# Tuning a minibinder against a Lentzea SUKH-1 protein

The target was an SMI1 / KNR4 family (SUKH-1) protein from Lentzea.

Target sequence: MNWSGVAAWVREHAPALHAAFLPPSGIEIGGVPPDLAAWWREFDGVDRAVLGDESPLLPLSWHPLDVVSALRRRTRADRLPIAADCFDDADLLFVDLHDGSVVTEETGREWDRVTAMLDHVLRMFERNDDPVYRLLRYEDGHINWDTRPTLTRGSHAVQ

Starting binder: SEEEKIEGKIRAAEIARELAKEILRRFGIDDDDDDDIIVKRNKNQKIKLPIQWFLLKILMKIFLP

Predicted complex (target, then binder):
């Protein structure tokens, strides 16, 4: 749906993650899909020095990059990095500049568009009902993502 | 189909979760499954999740088209 819902939830329920949000850079990048451009007008990724390996905003382990870092890490003309793995900084999430899809090297298309990605995050924050993933909320204001235990998808009988 | 894709993700996630738990158990670390939405941090989970995510990335290549 939109960034404002995601940001409002994080401000209310995950203040340690919210503290790492960076304000919009004011940098306009030509040639990017409109939804990515709109997102970067709203915020400039997270301060990874503040978070370390904690509170990936995007499931399962992605910290959004600031615009300067995204440009610095760009190695191909047909895609733009938008996030880095919180455990492996060299592992990147990209937006394909041709069709706007959100992709990785390992698993291919993760989301159809940046707006679909943000809508998925918001649904997880509001309902936590994805069949594969679950949200972990910590008492200290951090979050993480996990997979659902086998027990919640039906009886995992101990033989 | 979309159902097959979801089932593949579920299988990859289950295997990654159980392998990470087995790896920790071999080192004397037992990490119980927790269904709570709000959980207390513990050092076992902090060790397990990076292993689990590494395994999941590999398994997703195997189980997804």
């Amino acid at each position: 749906m939109n960034w404002s819902g995601v940001a409002a939830w994080v401000r209310e329920h995950a203040p340690a993650l919210h503290a790492a949000f960076l304000p919009p850079s004011g940098i306009e990048i030509g040639g990017v899909p409109p939804d990515l451009a709109a997102w970067w007008r709203e915020f400039d990724g997270v301060d990874r020095a503040v978070l370390g390996d904690e509170s990936p905003l995007l499931p399962l382990s992605w910290h959004p990059l600031d615009v300067v870092s995204a440009l610095r890490r760009r190695t191909r003309a047909d895609r733009l990095p938008i996030a880095a793995d919180c455990f492996d900084d060299a592992d990147l999430l990209f937006v394909d500049l041709h069709d706007g899809s959100v992709v990785t090297e390992e698993t291919g298309r993760e989301w159809d568009r940046v707006t679909a990605m943000l809508d998925h995050v918001l649904r997880m924050f509001e309902r936590n009902d994805d069949p594969v993933y679950r949200l972990l909320r910590y008492e200290d204001g951090h979050i993480n993502w996990d997979t659902r235990p086998t027990l919640t998808r039906g009886s995992h009988a101990v033989q | 189909s979309e159902e097959e894709k979801i089932e593949g993700k579920i299988r990859a996630a289950e295997i990654a979760r159980e392998l990470a738990k087995e790896i920790l158990r071999r080192f004397g670390i037992d990490d119980d499954d927790d269904d709570d939405i709000i959980v207390k941090r513990n050092k076992n989970q902090k060790i397990k999740l990076p292993i689990q995510w590494f395994l999941l990335k590999i398994l997703m290549k195997i189980f997804l088209p």

Every structure here was modeled, and every effect on binding is an estimate that no experiment has tested.

## 1. R41Y and L49R

We begin with the binder's loop residue Arg41, which formed salt bridges with target Glu54 and Asp140, and Leu49 in helix 2, which only grazed the target. With both mutated, predicted affinity held steady, and the starting design remained the template. Tyr41 rested against Asp140 while Arg49 took over both salt bridges, so the relocated charge may have compensated.

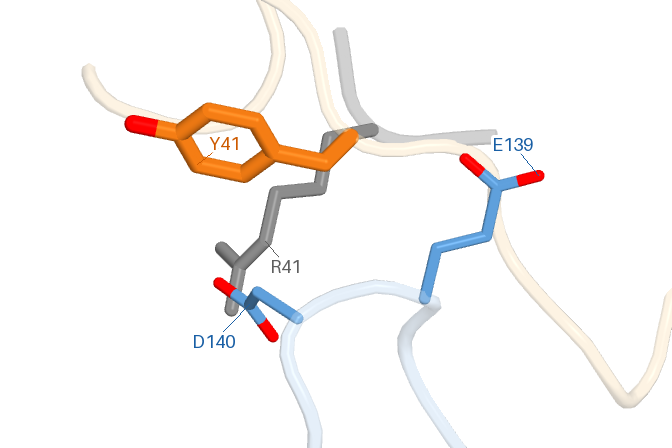
R41Y near target Glu139 and Asp140, with the old binder laid onto the new pose, the old side chain gray, the new one orange and target residues blue. Here and below, any dashes link polar atoms that lie close in one sampled model; some don't hold up in repeat predictions, and the text doesn't count them.

## 2. K46H

Lys46, in binder helix 2, brushed target Asp53 and Glu54. Histidine made no real difference to predicted affinity and was not kept. It did form a hydrogen bond to Asp53, apparently worth little on its own.

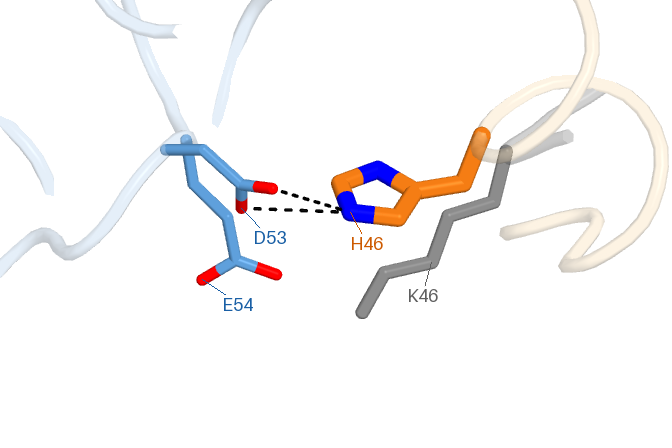
K46H beside target Asp53 and Glu54.

## 3. E14R and R41A

This step changed binder Glu14 in helix 1, paired with target Arg153, and Arg41, paired with target Glu54 and Asp140. Predicted affinity fell, and the template stayed. The variant could not be placed reliably, perhaps because one mutation set like charges together while the other removed salt bridges.

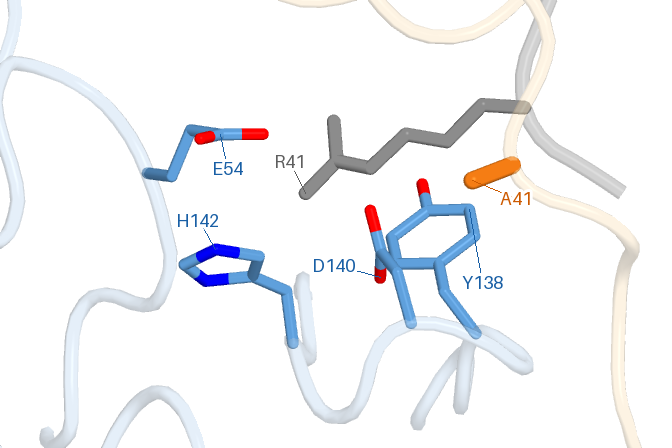
R41A with target Glu54, Tyr138, Asp140 and His142.

## 4. R17N and K46L

In helix 1, binder Arg17 made a salt bridge to target Asp146 and hydrogen bonds to Thr147, while Lys46 skimmed target Asp53 and Glu54. The two mutations lowered predicted affinity and were dropped. No dependable binding geometry emerged; asparagine, short and neutral, probably could not do the arginine's job, though K46L may have contributed.

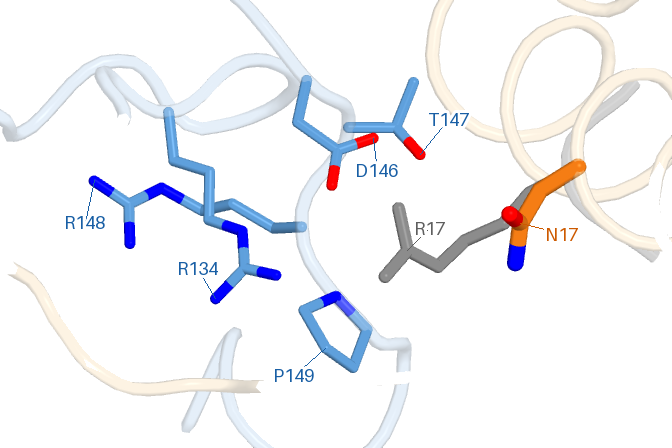
R17N with target Arg134, Asp146 and Thr147.

## 5. P50K

Binder Pro50 sat within helix 2, against target Phe87. With lysine there, predicted affinity rose, and the variant became the template. Lys50 still leaned on Phe87, while binder Lys46 settled against target Asp53 and binder Lys48 paired with target Asp146. Proline lacks the backbone hydrogen a regular helix uses, so replacing it may have helped position its neighbors.

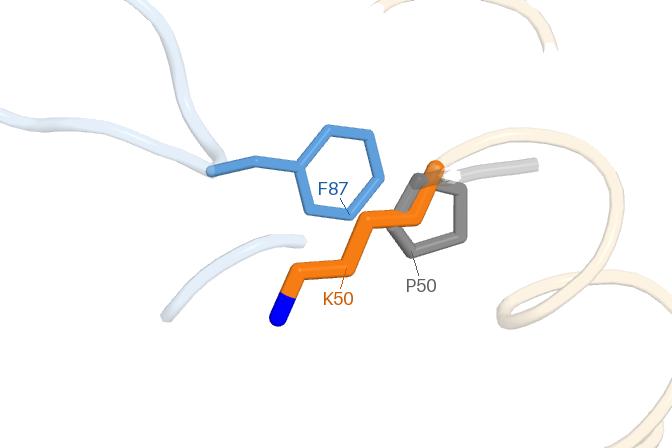
P50K beside target Phe87.

## 6. R17Y, D32N, V39I and K40R

Binder Arg17 held target Asp146 and Thr147. In the binder's loop, Val39 shared backbone hydrogen bonds with target Arg137 and Glu139, Lys40 made only glancing contact, and Asp32 had no steady partner. Predicted affinity fell sharply, and the set was discarded. With no trustworthy complex to inspect, losing Arg17 was a plausible but unproven cause.

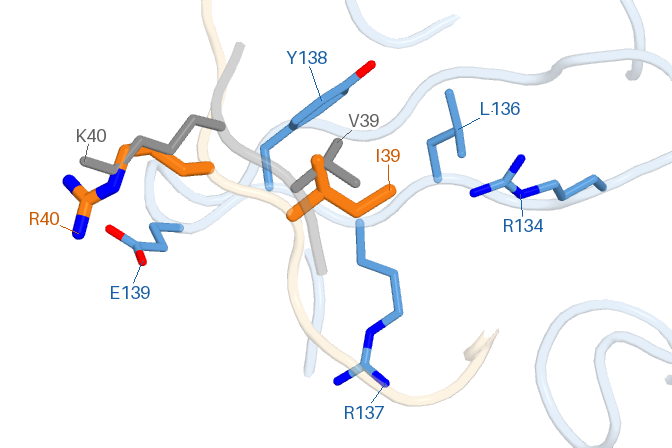
V39I and K40R near target Arg137, Tyr138 and Glu139.

## 7. I37N and K50R

The binder's loop residue Ile37 lightly touched target Arg137, and its Lys50 lay against target Phe87. Predicted affinity barely moved, so the template stood. Both replacements kept those contacts, suggesting that either long, basic side chain suited position 50.

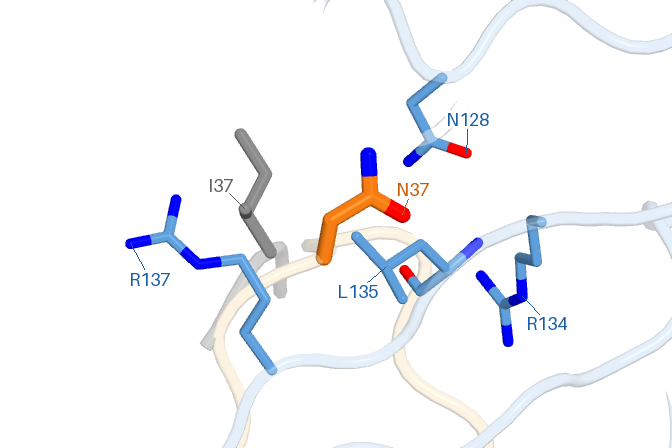
I37N near target Leu135 and Arg137.

## 8. K46H and W53N

By now binder Lys46 formed salt bridges with target Asp53 and Glu54. Further along helix 2, Trp53 pressed against target Leu60, Phe87 and Trp145 through Thr147. The pair raised predicted affinity and was carried forward.

His46 hydrogen-bonded to target Asp53 and touched Phe87, while binder Asn53 kept only the Phe87 contact. Why would a smaller footprint help? Since K46H alone had been neutral, tryptophan may have been too bulky here, although that comparison involved an earlier template.

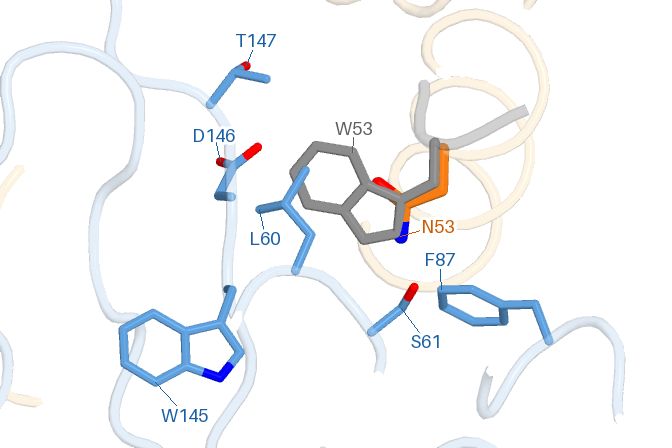
W53N with target Leu60, Ser61, Phe87 and Trp145.

## 9. I37T

Back in the binder's loop, Ile37 still only grazed target Arg137. Threonine left predicted affinity level and was not retained. It made a backbone hydrogen bond with Arg137, but its neighbor Ile38 lost contact with target Tyr138 and Glu139, possibly an even trade.

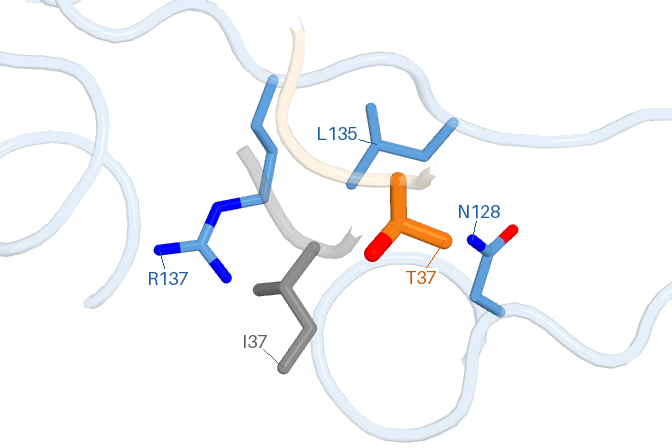
I37T near target Asn128, Leu135 and Arg137.

## 10. E14L, R17M, D33N and N53F

Binder Glu14 hydrogen-bonded to target Thr150, Arg17 and the loop's Asp33 paired with target Asp146 and Arg134 respectively, and Asn53 touched target Phe87. A steep fall in predicted affinity left the template in place. The binder's position became uncertain. Stripping charges from this polar interface was a possible cause, as was restoring bulk at 53.

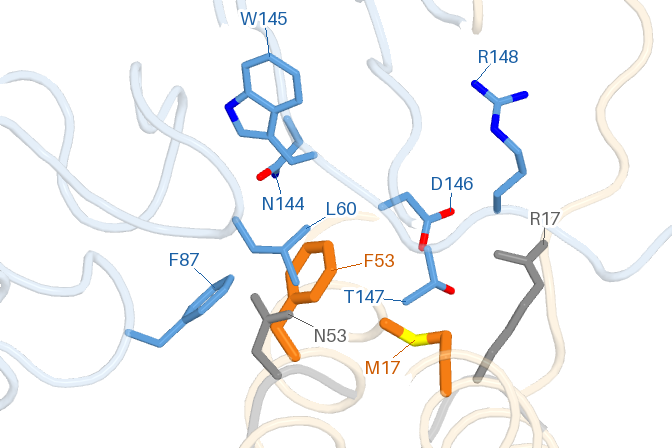
R17M and N53F, with the variant laid onto the earlier design's pose, near target Phe87, Asp146 and Thr147.

## 11. R17K and R41Y

Here two binder arginines changed: Arg17, bridged to target Asp146, and Arg41, bridged to target Glu54 and Asp140. Predicted affinity fell, and neither mutation survived. Lys17 preserved the salt bridge and the hydrogen bonds to target Thr147, whereas Tyr41 hardly reached the target. Unlike in step 1, no Arg49 supplied the missing charge, which made R41Y the likelier cause without clearing R17K.

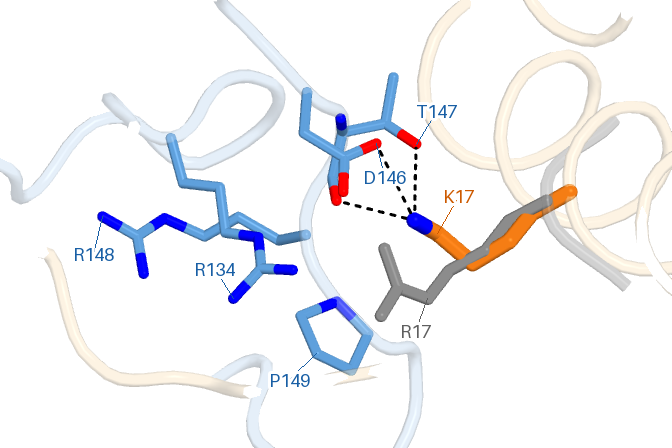
R17K with target Asp146, Thr147 and Pro149.

## 12. D31I

Asp31, in the binder's loop, had no lasting contact with the target. Isoleucine raised predicted affinity and joined the template. It had no steady partner either, although binder Glu14 regained its salt bridge with target Arg153. Local contacts did not explain the gain; removing a charge from a run of aspartates might have eased repulsion within the loop.

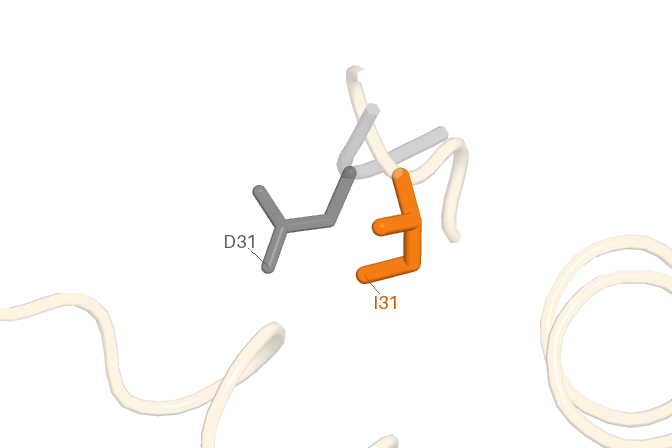
D31I, with no target residue close enough to be drawn.

## 13. H46A and N53W

Binder His46 hydrogen-bonded to target Asp53, binder Asn53 now did so to target Ser61, and both touched target Phe87. Predicted affinity plunged, and the pair was rejected. Ala46 lost hold of the target, while Trp53 recovered its broad packing. That packing evidently could not make up for the histidine, or was itself a burden.

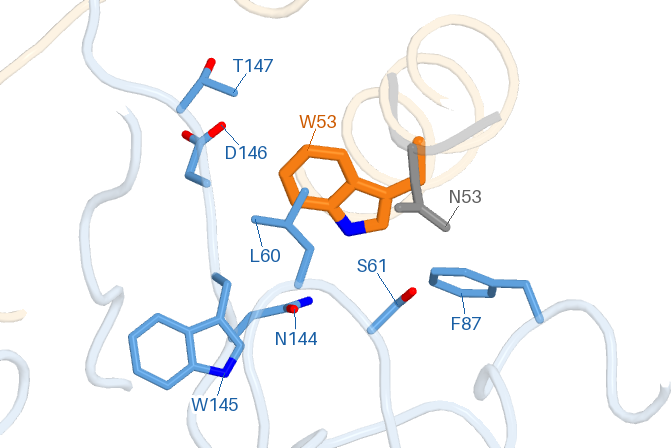
N53W with target Leu60, Ser61, Phe87 and Trp145.

## 14. K5R

Near the start of helix 1, binder Lys5 hydrogen-bonded to the backbone of target Arg109. Predicted affinity was essentially unchanged with arginine, so lysine stayed. Arg5 also reached the backbone of target Thr107, but a surface hydrogen bond competes with water and may have added little.

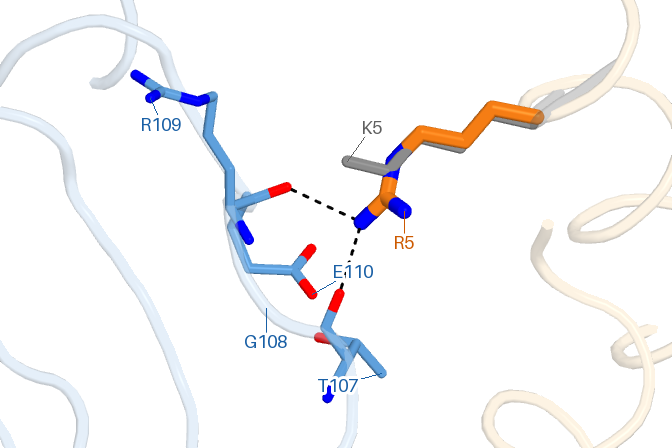
K5R beside target Thr107 through Glu110.

## 15. D36N, I37T, Q45F and M60L

In the binder's loop, Asp36 brushed target Arg134 and Leu136, and Ile37 bonded to the backbone of target Arg137. In helix 2, Gln45 skimmed target Arg134, Leu136 and Asp146, and Met60 rested on target Thr107. Predicted affinity rose, giving a new template.

Asn36 made a backbone hydrogen bond to Arg134, Phe45 packed against Leu136, and binder Thr37 and Leu60 kept their predecessors' contacts. An aromatic ring meeting a leucine offered a natural hydrophobic explanation, but no single mutation could be credited.

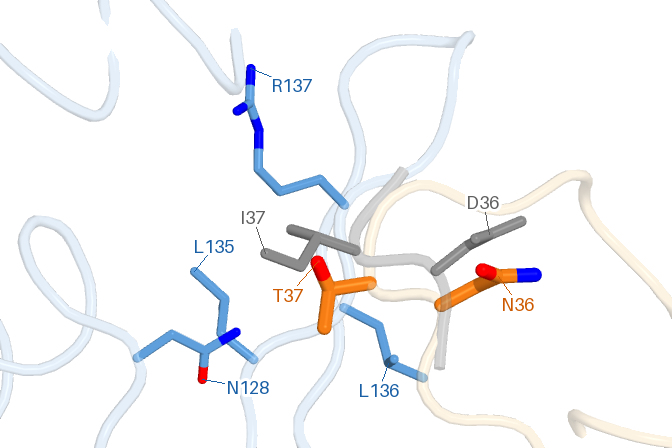
I37T and D36N near target Leu135, Leu136 and Arg137.

## 16. A13G, R17F, I38V and L60D

Binder Ala13, in helix 1, lay against target Thr147, where Arg17 also bonded while pairing with target Asp146. Binder Ile38 grazed target Arg137, and binder Leu60 touched target Thr107. Predicted affinity fell heavily, and nothing was kept.

Phe17 still packed there but offered neither salt bridge nor hydrogen bonds, and Asp60 scarcely met Thr107. Gly13 gained a backbone bond to Thr147, yet glycine tends to loosen helices, so several costs probably combined.

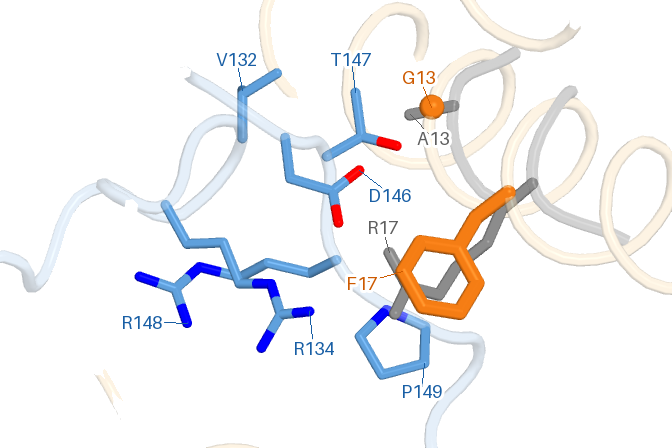
R17F and A13G near target Asp146 through Pro149.

## 17. I38T

The binder's Ile38 made only passing contact with target Arg137. Threonine neither raised nor lowered predicted affinity appreciably, and the template stood. Thr38 was just as peripheral, which likely explained the tolerance.

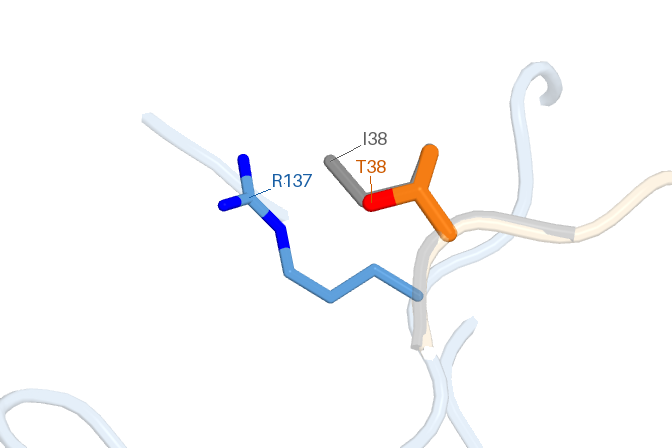
I38T beside target Arg137.

## 18. A13N, E18G, I38L and L64T

On the binder, Ala13 touched target Thr147, Glu18 in helix 1 had no steady partner, Ile38 brushed target Arg137, and Leu64 in the tail met target Thr107. The result was a large fall in predicted affinity, and the set was dropped.

Asn13 kept its contact and Leu38 packed against target Arg137 and Tyr138, but Thr64 nearly let go. That loss, or weakening of helix 1 by glycine and asparagine, could have been responsible.

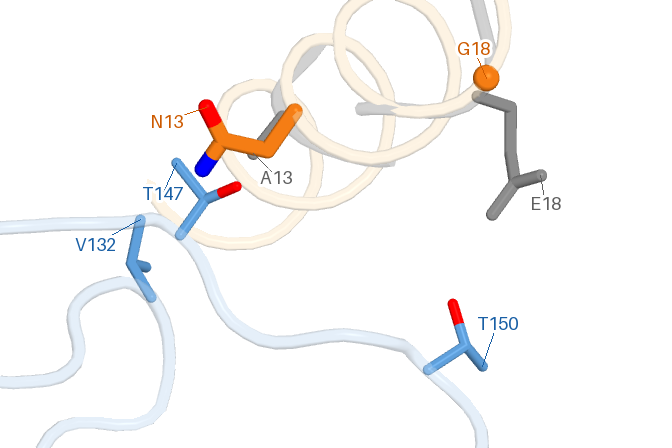
A13N and E18G with target Val132, Thr147 and Thr150.

## 19. K5R

This mutation returned on the newer template, where binder Lys5 still bonded to the backbone of target Arg109. Again predicted affinity stayed flat, and lysine remained. Arg5 once more added a bond to target Thr107, seemingly of little value.

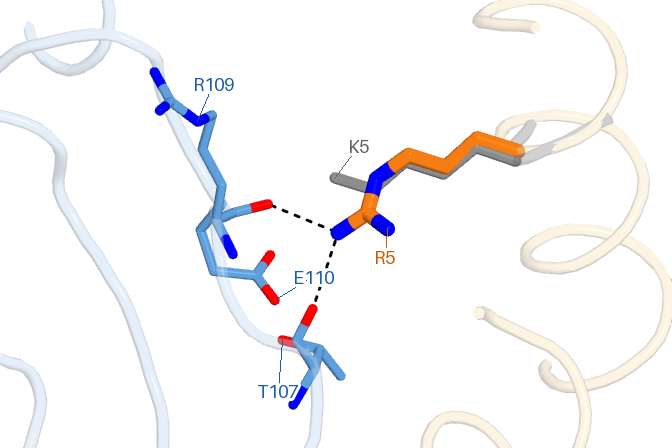
K5R with target Thr107, Arg109 and Glu110.

## What the predictions favored

The best design came from step 15, with predicted affinity far above that of the start. It carried D31I, D36N, I37T, Q45F, K46H, P50K, W53N and M60L.

Final binder: SEEEKIEGKIRAAEIARELAKEILRRFGIDIDDDDNTIVKRNKNFHIKLKIQNFLLKILLKIFLP

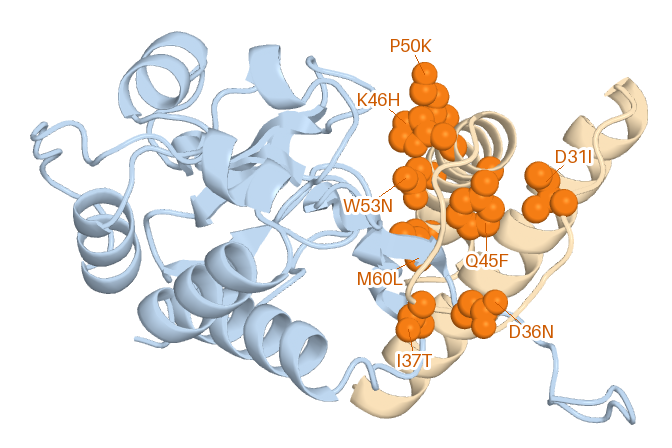
The final complex, with the target pale blue, the binder pale orange and side chains that differ from the start as orange spheres.

So what did this target want? The predictions favored positive side chains facing its acids: binder Arg17 at target Asp146, and Arg41 at target Glu54 and Asp140. Binder Lys48 and Lys57 made further salt bridges but were never varied. The binder's loop gripped target Arg137 through the backbone at 37 and 39, with some side-chain freedom at 37 and 38, and it preferred isoleucine to aspartate at 31.

Around target Phe87, the models favored a binder with histidine at 46, a long basic residue in place of proline at 50, and small, polar asparagine at 53. Hydrophobic side chains met target Leu136 from binder position 45, and target Thr107 from 60 and 64.

The predictions argued against replacing Arg17, removing the charge at 41 without a substitute, returning a large aromatic to 53, or putting glycine into helix 1. Each of those warnings rested on combined mutations, so the individual costs remained inferences.